An aspartate on a loop of human VPS28, the vacuolar protein sorting-associated protein 28 homolog, places a negative charge beside a tyrosine, an isoleucine and a lysine at the end of a helix. This patch of the N-terminal domain is the target of an antibody Fv. Nothing here has been assayed: the structures and all effects on binding are a model's predictions.

Target sequence: APGNKPELYEEVKLYKNAREREKYDNMAELFAVVKTMQALEKAYIKDCVSPSEYTAACSRLLVQYKAAFRQVQGSEISSIDEFCRKFRLDCPLAMERIKEDRPITIKD

Starting Fv: VH: QVQLVQSGAEVKKPGASVKVSCKGSGYTFTDYYIHWVRQAPGQRLEWIGEIDPKDGETKYNQKFKGRVTLTVDISASTAYMELSSLRSEDTAVYYCARGPSRHRLRRLGIWGQGTLVTVSS VL: DVVMTQSPLSLPVTPGEPASISCRSSQSLVDRYGIIRLNWYLQKPGQSPQLLIYGDFIRQSGVPDRFSGSGSGTDFTLKISRVEAEDVGVYYCMQHLQYPFTFGQGTKVEIK

Structure prediction before any mutation:
Amino acid sequence: APGNKPELYEEVKLYKNAREREKYDNMAELFAVVKTMQALEKAYIKDCVSPSEYTAACSRLLVQYKAAFRQVQGSEISSIDEFCRKFRLDCPLAMERIKEDRPITIKD
Amino acid sequence: QVQLVQSGAEVKKPGASVKVSCKGSGYTFTDYYIHWVRQAPGQRLEWIGEIDPKDGETKYNQKFKGRVTLTVDISASTAYMELSSLRSEDTAVYYCARGPSRHRLRRLGIWGQGTLVTVSS
Amino acid sequence: DVVMTQSPLSLPVTPGEPASISCRSSQSLVDRYGIIRLNWYLQKPGQSPQLLIYGDFIRQSGVPDRFSGSGSGTDFTLKISRVEAEDVGVYYCMQHLQYPFTFGQGTKVEIK
Repeated sequence: APGNKPELYEEVKLYKNAREREKYDNMAELFAVVKTMQALEKAYIKDCVSPSEYTAACSRLLVQYKAAFRQVQGSEISSIDEFCRKFRLDCPLAMERIKEDRPITIKD
Repeated sequence: QVQLVQSGAEVKKPGASVKVSCKGSGYTFTDYYIHWVRQAPGQRLEWIGEIDPKDGETKYNQKFKGRVTLTVDISASTAYMELSSLRSEDTAVYYCARGPSRHRLRRLGIWGQGTLVTVSS
Repeated sequence: DVVMTQSPLSLPVTPGEPASISCRSSQSLVDRYGIIRLNWYLQKPGQSPQLLIYGDFIRQSGVPDRFSGSGSGTDFTLKISRVEAEDVGVYYCMQHLQYPFTFGQGTKVEIK
């Protein structure tokens, strides 16, 4: 890639090396999973998805969340609450699912 | 097609009990709550309570606490409402209705045909 | 208990004209997610209640588009843009934010 084109510097500066690129890719994945969980919860509340479809999707997203969070967790980000503050994620429904670690349809 | 079919009309004396059944068909019975609502002649609709068929968990209108019991028989896809210590003011049409779980909109979109319970001496 | 108050209690109508039914709650019906927990039902003579409108004024499947809901907080309105003879019956609002769920007194719509 041409490194002497100033109009392209912002993309290049986001990824200073392969390790930093992986870090941002991991954060993007976690962001997407949390946003998707929030949207799924709202769709379920409004009857846009069936209970069985919701339960399967929520369960899959919780698995994806755990994997994605593990790849982000470290010295800069120690909790999901900290991640949401840093990236200004307002996803209270997703946070409830993460805390309970189960779809809303599954009771203890 | 989704439907709820209730048991037939009942005539009871004061102090007796009544048990009304509500059979669901055309859907997965354990995916939805069953609500019970009554309507005395010329009066507004009155919510009695709800039951989650999956585990039998209930919520009752405090007005009926101690006199109403909601149960289910999952194998028969049937919900029951038992009301004890009947009084003349319990004369009403009793409906069952299907609604989503607590965390969803309580869209009571499917109703049984109603069961008239008459309490008279 | 959340008190639901309807007005008018009796509404004589002429077919083809609009109708409007008011429902007021004793406290806000907006849940912690910003969703309105109010339903509208029609009970036609001799029939079980049927759902017309539910949360955030969503029309139930099969309900004609002449029915619409609106409102905010504690004040809600059901509108029928052009009343038809089949629209007669008693209309109820219901809140499902707080146990016990409660209904309004009903508004009896009849042809004058």

Numbering is sequential along each chain and follows no antibody scheme. In the starting model, heavy-chain R104 and R107 of CDR-H3 form salt bridges with that aspartate, target D47, while heavy-chain L105 lies against target I45 and K46. Heavy-chain D52, D55 and E57 surround target K107, and CDR-L1 reaches target L93 and E96. Each candidate is compared with the baseline, the best design so far.

## Candidate 1: heavy-chain 103

Heavy-chain H103->G leaves predicted affinity about the same and is not kept. CDR-H3 loses its packing against target I104, but heavy-chain P100, R104 and R107 gain contacts with target D47, which may compensate.

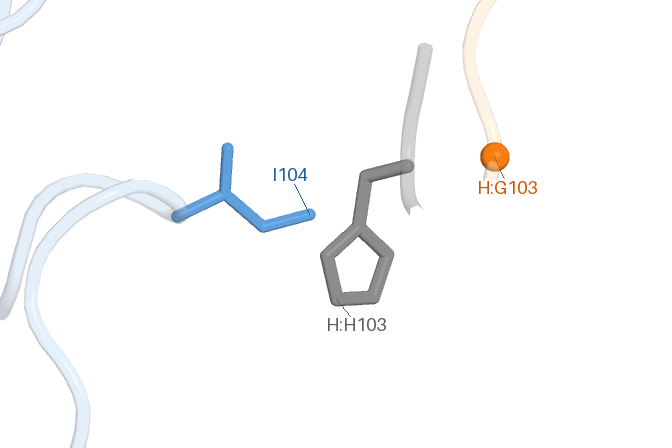
Heavy-chain H103->G near target I104, with the old side chain gray, the new one orange and the target blue. Throughout, dashed lines are the polar contacts of just the one model drawn; the text follows the consensus of the predictions, so the two can differ.

## Candidate 2: light-chain 32

Light-chain R32->K is expected to reduce affinity and is set aside. The CDR-L1 arginine forms a salt bridge with target E96. Lysine keeps the charge but has less reach, a possible cause that cannot be checked because the new complex is not reliably modelled.

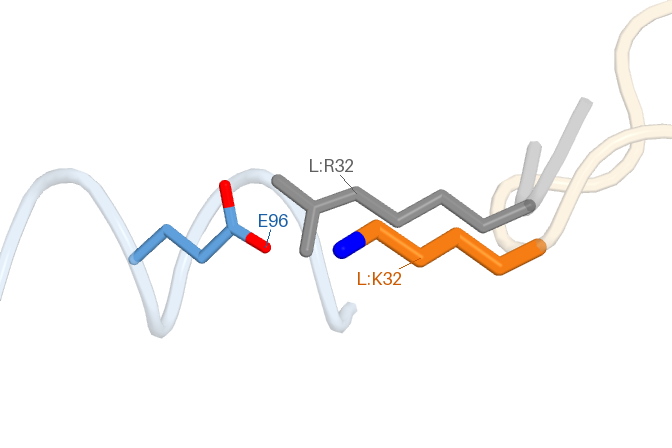
Light-chain R32->K beside target E96.

## Candidate 3: heavy-chain 55

The predicted effect of heavy-chain D55->W is probably negative, so the baseline stands. Tryptophan cannot reproduce the CDR-H2 aspartate's salt bridge to target K107, and its double ring may be hard to accommodate, although its placement is uncertain.

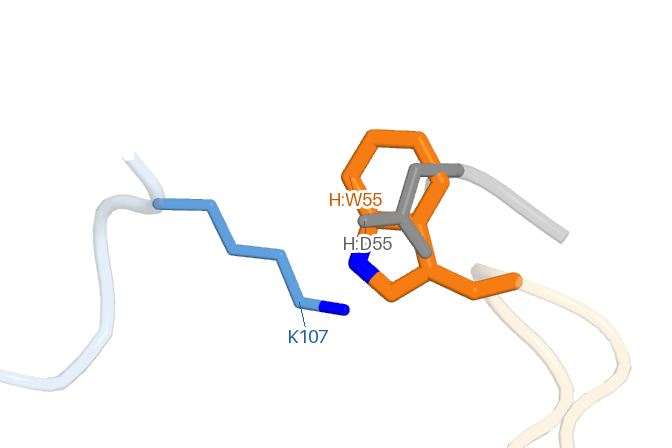
Heavy-chain D55->W beside target K107.

## Candidate 4: light-chain 54

With light-chain Y54->R, predicted affinity is essentially unchanged. The framework tyrosine only grazes target K46, whereas arginine hydrogen-bonds to the backbone of target K46 and D47. Light-chain Y33 also gains a backbone hydrogen bond with target K42. The contacts do not explain the lack of benefit, and tyrosine stays.

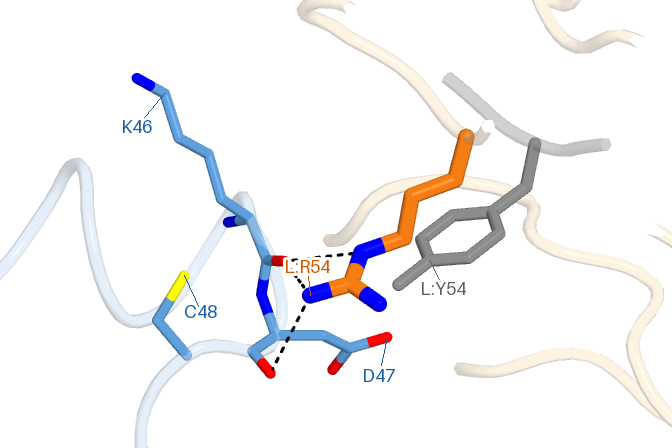
Light-chain Y54->R with target K46, D47 and C48.

## Candidate 5: heavy-chain 101

Predicted affinity decreases sharply with heavy-chain S101->M, which is discarded. The small CDR-H3 serine lightly touches target Y44, and no dependable pose emerges with methionine. A long side chain may crowd this part of the loop.

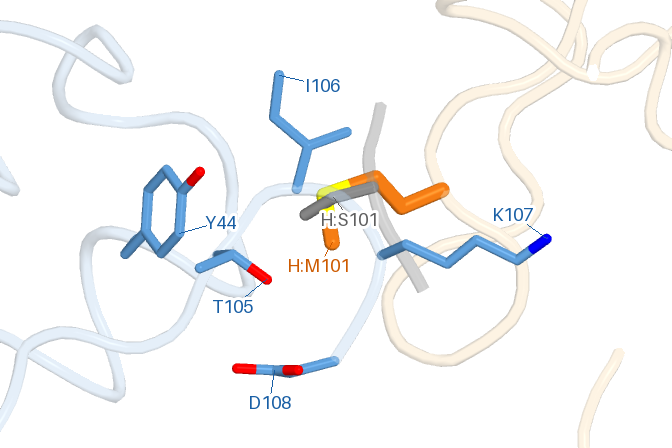
Heavy-chain S101->M with target Y44 and T105 through D108.

## Candidate 6: light-chain 32, 33 and 37

Light-chain R32->N, Y33->F and R37->I are together expected to reduce affinity and are not adopted. They remove the charge and the hydroxyl that engage target E96, and alter a marginal contact with target I45. The polar losses may matter, but the pose is uncertain and no single replacement can be blamed.

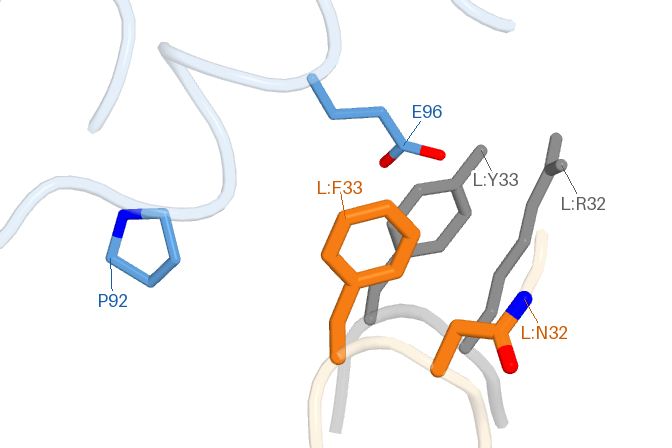
Light-chain Y33->F and R32->N near target P92 and E96, with the old binder overlaid on the new pose.

## Candidate 7: CDR-H3, L1 and L2

Heavy-chain H103->G and L105->P, with light-chain R32->K and I58->Q, have a roughly neutral predicted effect, leaving the baseline in place. The backbone hydrogen bond from heavy-chain 105 to target I45 disappears, as do the light-chain salt bridge and hydrogen bond to target E96. The Fv shifts, however, bringing heavy-chain D31 and S101 to target S52 and P51, respectively, which may offset the losses.

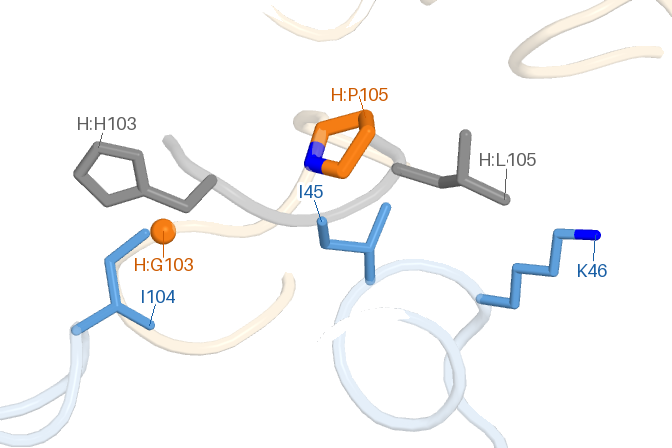
Heavy-chain H103->G and L105->P with target I45, K46 and I104.

## Candidate 8: heavy-chain 31, 101 and 104

For heavy-chain D31->F, S101->W and R104->E, the predicted effect is strongly negative, and none is kept. Heavy-chain R104 normally rests on target Y44 and I45 and pairs with target D47, which glutamate would plausibly repel. Bulk at heavy-chain 101 may also contribute, but there is no trustworthy pose to consult.

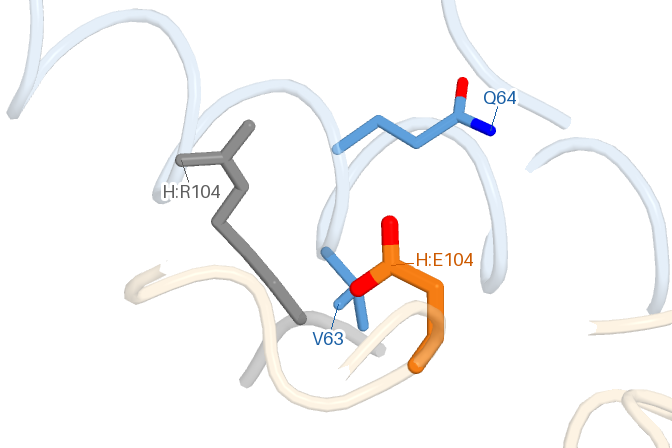
Heavy-chain R104->E with target V63 and Q64, the old binder superimposed on the new pose.

## Candidate 9: heavy-chain 55

Heavy-chain D55->Y makes little difference to predicted affinity and is not retained. Packing against target K107 replaces the salt bridge; elsewhere, CDR-H3 gains contacts with target D47 and light-chain I35 loses its packing on target I45. The charge at heavy-chain 55 thus seems dispensable, suggesting that tryptophan's probable penalty reflects size or shape.

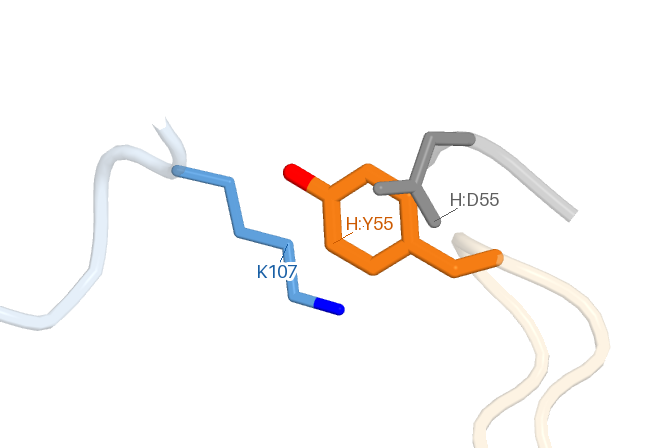
Heavy-chain D55->Y beside target K107.

## Candidate 10: CDR-H1, H3 and L1

Predicted affinity holds steady with heavy-chain Y32->W and R104->M plus light-chain I35->Q, so the baseline remains. Methionine gives up the salt bridge to target D47 and settles against the hydrophobic target I45 and L93, while glutamine only brushes I45. In the shifted pose, tryptophan meets target P51. New nonpolar packing may balance the lost polar contacts.

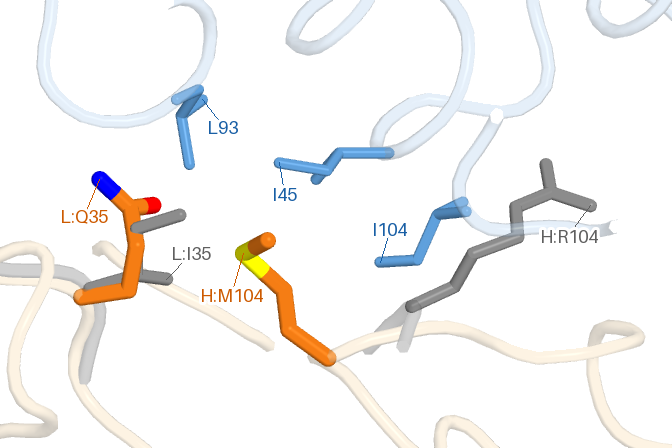
Heavy-chain R104->M and light-chain I35->Q with target I45, L93 and I104, the old binder overlaid on the new pose.

## Candidate 11: heavy-chain 31, 105 and 107

Heavy-chain D31->M, L105->A and R107->T are expected to reduce affinity greatly and are dropped. The original aspartate has no stable target contact, but the leucine covers target I45 and K46 and the arginine pairs with target D47. Shortening both may loosen the central grip, although the resulting pose is unreliable.

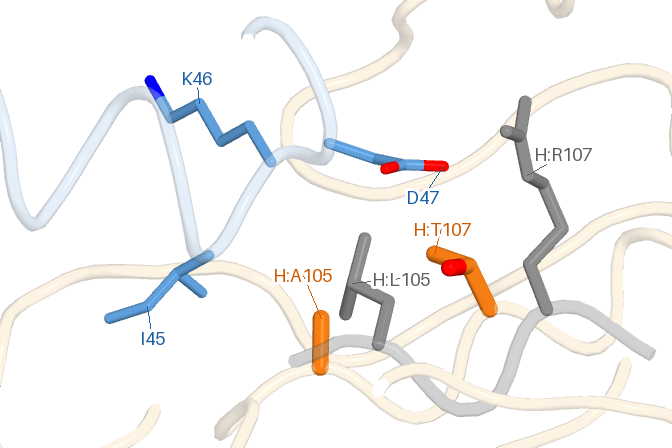
Heavy-chain L105->A and R107->T with target I45, K46 and D47.

## Candidate 12: CDR-H3 and L1

Heavy-chain H103->G and R106->A with light-chain R32->K are expected to enhance affinity, and this candidate becomes the baseline. Packing on target I104 and the salt bridge to target E96 are lost, while heavy-chain P100 and R104 close onto target D47. Since the glycine alone is predicted to be neutral and the lysine alone unfavorable, the alanine is a plausible contributor, though neither residue at heavy-chain 106 steadily contacts the target.

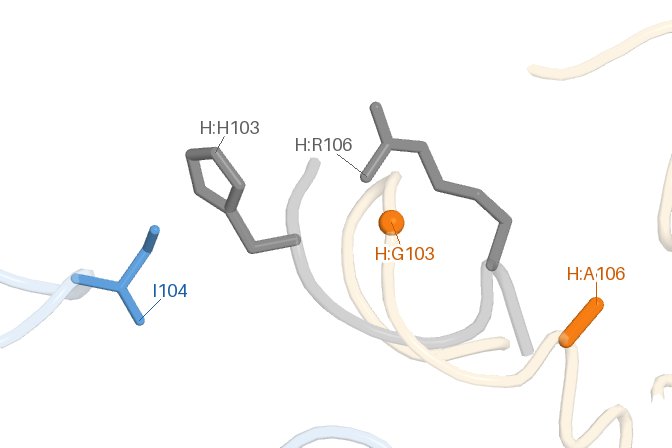
Heavy-chain H103->G and R106->A with target I104.

## Candidate 13: CDR-H3 and L3

With heavy-chain S101->P and L105->P plus light-chain H96->N and Y99->F, predicted affinity increases, and all four are carried forward. Heavy-chain P101 lies against target P51, and heavy-chain P105 still meets target I45, without the backbone hydrogen bond. CDR-H2 gains contacts with target K107 as CDR-H3 sheds some packing on target I45 and D47. The prolines may stiffen the loop in a suitable shape, but their effect cannot be separated from that of the light-chain replacements, which make no lasting target contact.

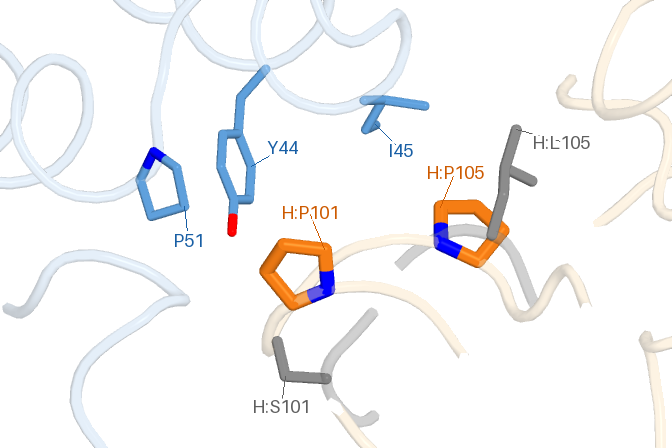
Heavy-chain L105->P and S101->P with target Y44, I45 and P51, the old binder superimposed on the new pose.

## Candidate 14: light-chain 58

The predicted effect of light-chain I58->Q is slightly positive, and it joins the baseline. Isoleucine in CDR-L2 skims target K46, and glutamine skims both K46 and D47. A polar amide may suit this charged edge better than a hydrocarbon.

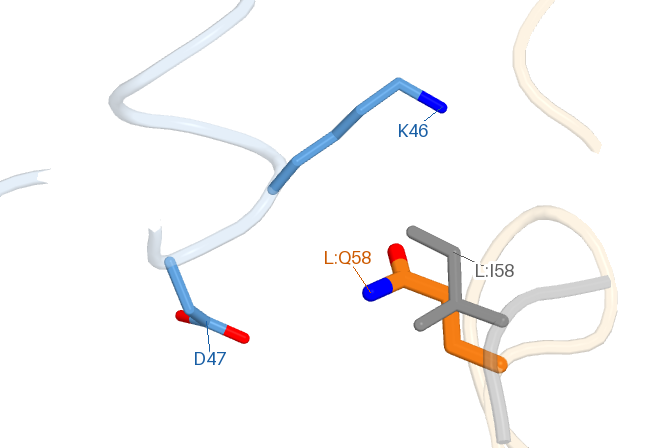
Light-chain I58->Q near target K46 and D47.

## Candidate 15: heavy-chain 106

Predicted affinity decreases with the reversion heavy-chain A106->R, so alanine stays. This isolates a benefit of alanine that contacts cannot explain, because neither side chain consistently reaches the target. Another charge in an arginine-rich loop may disturb its conformation.

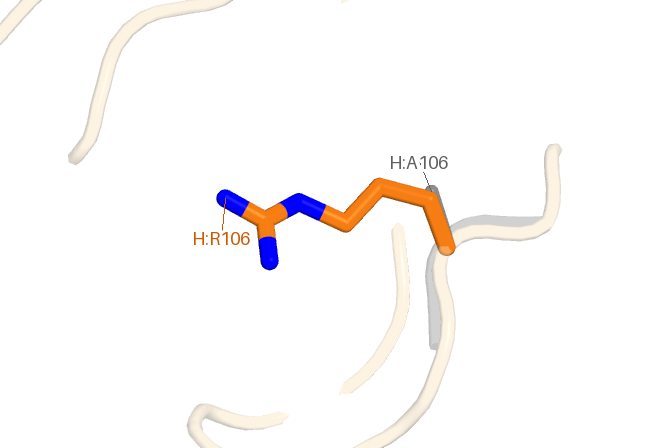
Heavy-chain A106->R, with no target residue close enough to draw.

## Candidate 16: CDR-H3 and light-chain 60

Heavy-chain P101->S, G103->Y and P105->M with light-chain Q60->A are expected to reduce affinity and are not kept. Tyrosine hydrogen-bonds to target E41 and packs against target Y44, I45 and I104, and methionine covers target I45 and K46. These gains may be outweighed by greater loop flexibility and by lost contacts: packing on target P51, part of the hold on target K107, and the backbone hydrogen bond from heavy-chain R102 to target Y44.

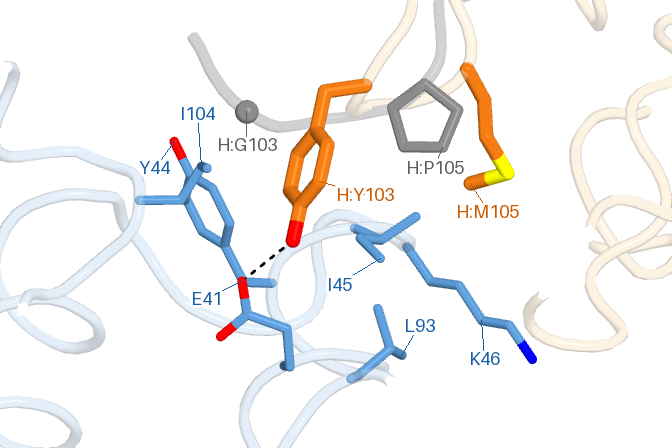
Heavy-chain G103->Y and P105->M with target E41, Y44, I45, K46, L93 and I104, the old binder overlaid on the new pose.

## Candidate 17: CDR-H3 and light-chain 58

With heavy-chain P101->G and R107->E plus light-chain Q58->T, predicted affinity decreases steeply, and the baseline is unchanged. Glycine removes the ring that meets target P51, and glutamate reverses a charge paired with target D47. Flexibility and repulsion are both plausible causes, though the complex cannot be placed with confidence.

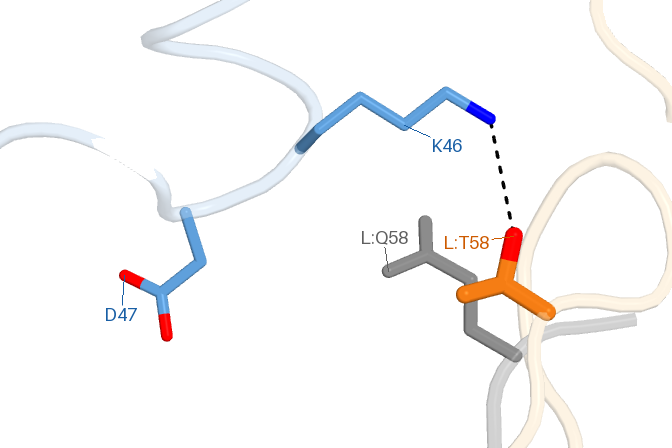
Light-chain Q58->T near target K46 and D47.

## The resulting design

The best design is candidate 14, which carries heavy-chain S101->P, H103->G, L105->P and R106->A, and light-chain R32->K, I58->Q, H96->N and Y99->F. Together they are expected to enhance affinity greatly over the starting Fv, and the interface is modelled with moderate confidence.

Final Fv: VH: QVQLVQSGAEVKKPGASVKVSCKGSGYTFTDYYIHWVRQAPGQRLEWIGEIDPKDGETKYNQKFKGRVTLTVDISASTAYMELSSLRSEDTAVYYCARGPPRGRPARLGIWGQGTLVTVSS VL: DVVMTQSPLSLPVTPGEPASISCRSSQSLVDKYGIIRLNWYLQKPGQSPQLLIYGDFQRQSGVPDRFSGSGSGTDFTLKISRVEAEDVGVYYCMQNLQFPFTFGQGTKVEIK

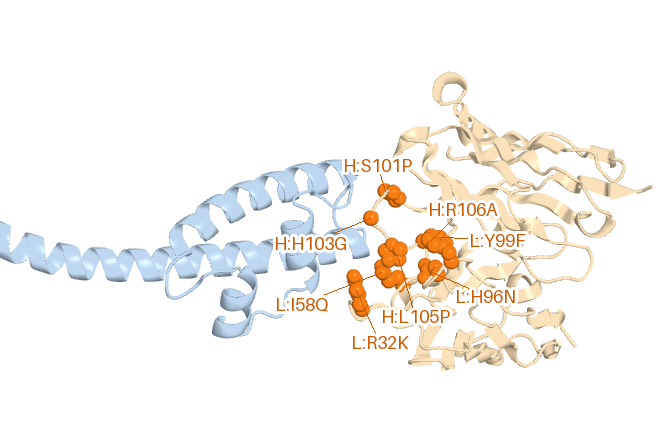
The final complex, with the target pale blue, the binder pale orange and side chains that differ from the start as orange spheres.

The predictions favor a binder that meets target D47 with arginines at heavy-chain 104 and 107, and target K107 with acidic residues at heavy-chain 52, 55 and 57. Tyrosine is tolerated at heavy-chain 55, as is methionine at 104 in one shifted combination. Heavy-chain R102 supports the interface at target Y44, T105 and K107. Around this core, light-chain Y33 lays an aromatic ring against target P92, L93 and E96, light-chain I35 covers target I45, and light-chain Y54 hydrogen-bonds to target D47, with a polar residue slightly preferred at light-chain 58.

Among the CDR-H3 arginines, the predictions favor compact residues: alanine at heavy-chain 106 and, as part of combinations, glycine at 103 and prolines at 101 and 105 facing target P51 and I45. They disfavor long or bulky side chains at heavy-chain 101, arginine at 106, probably tryptophan at 55, and combinations that put glutamate in place of either arginine facing target D47.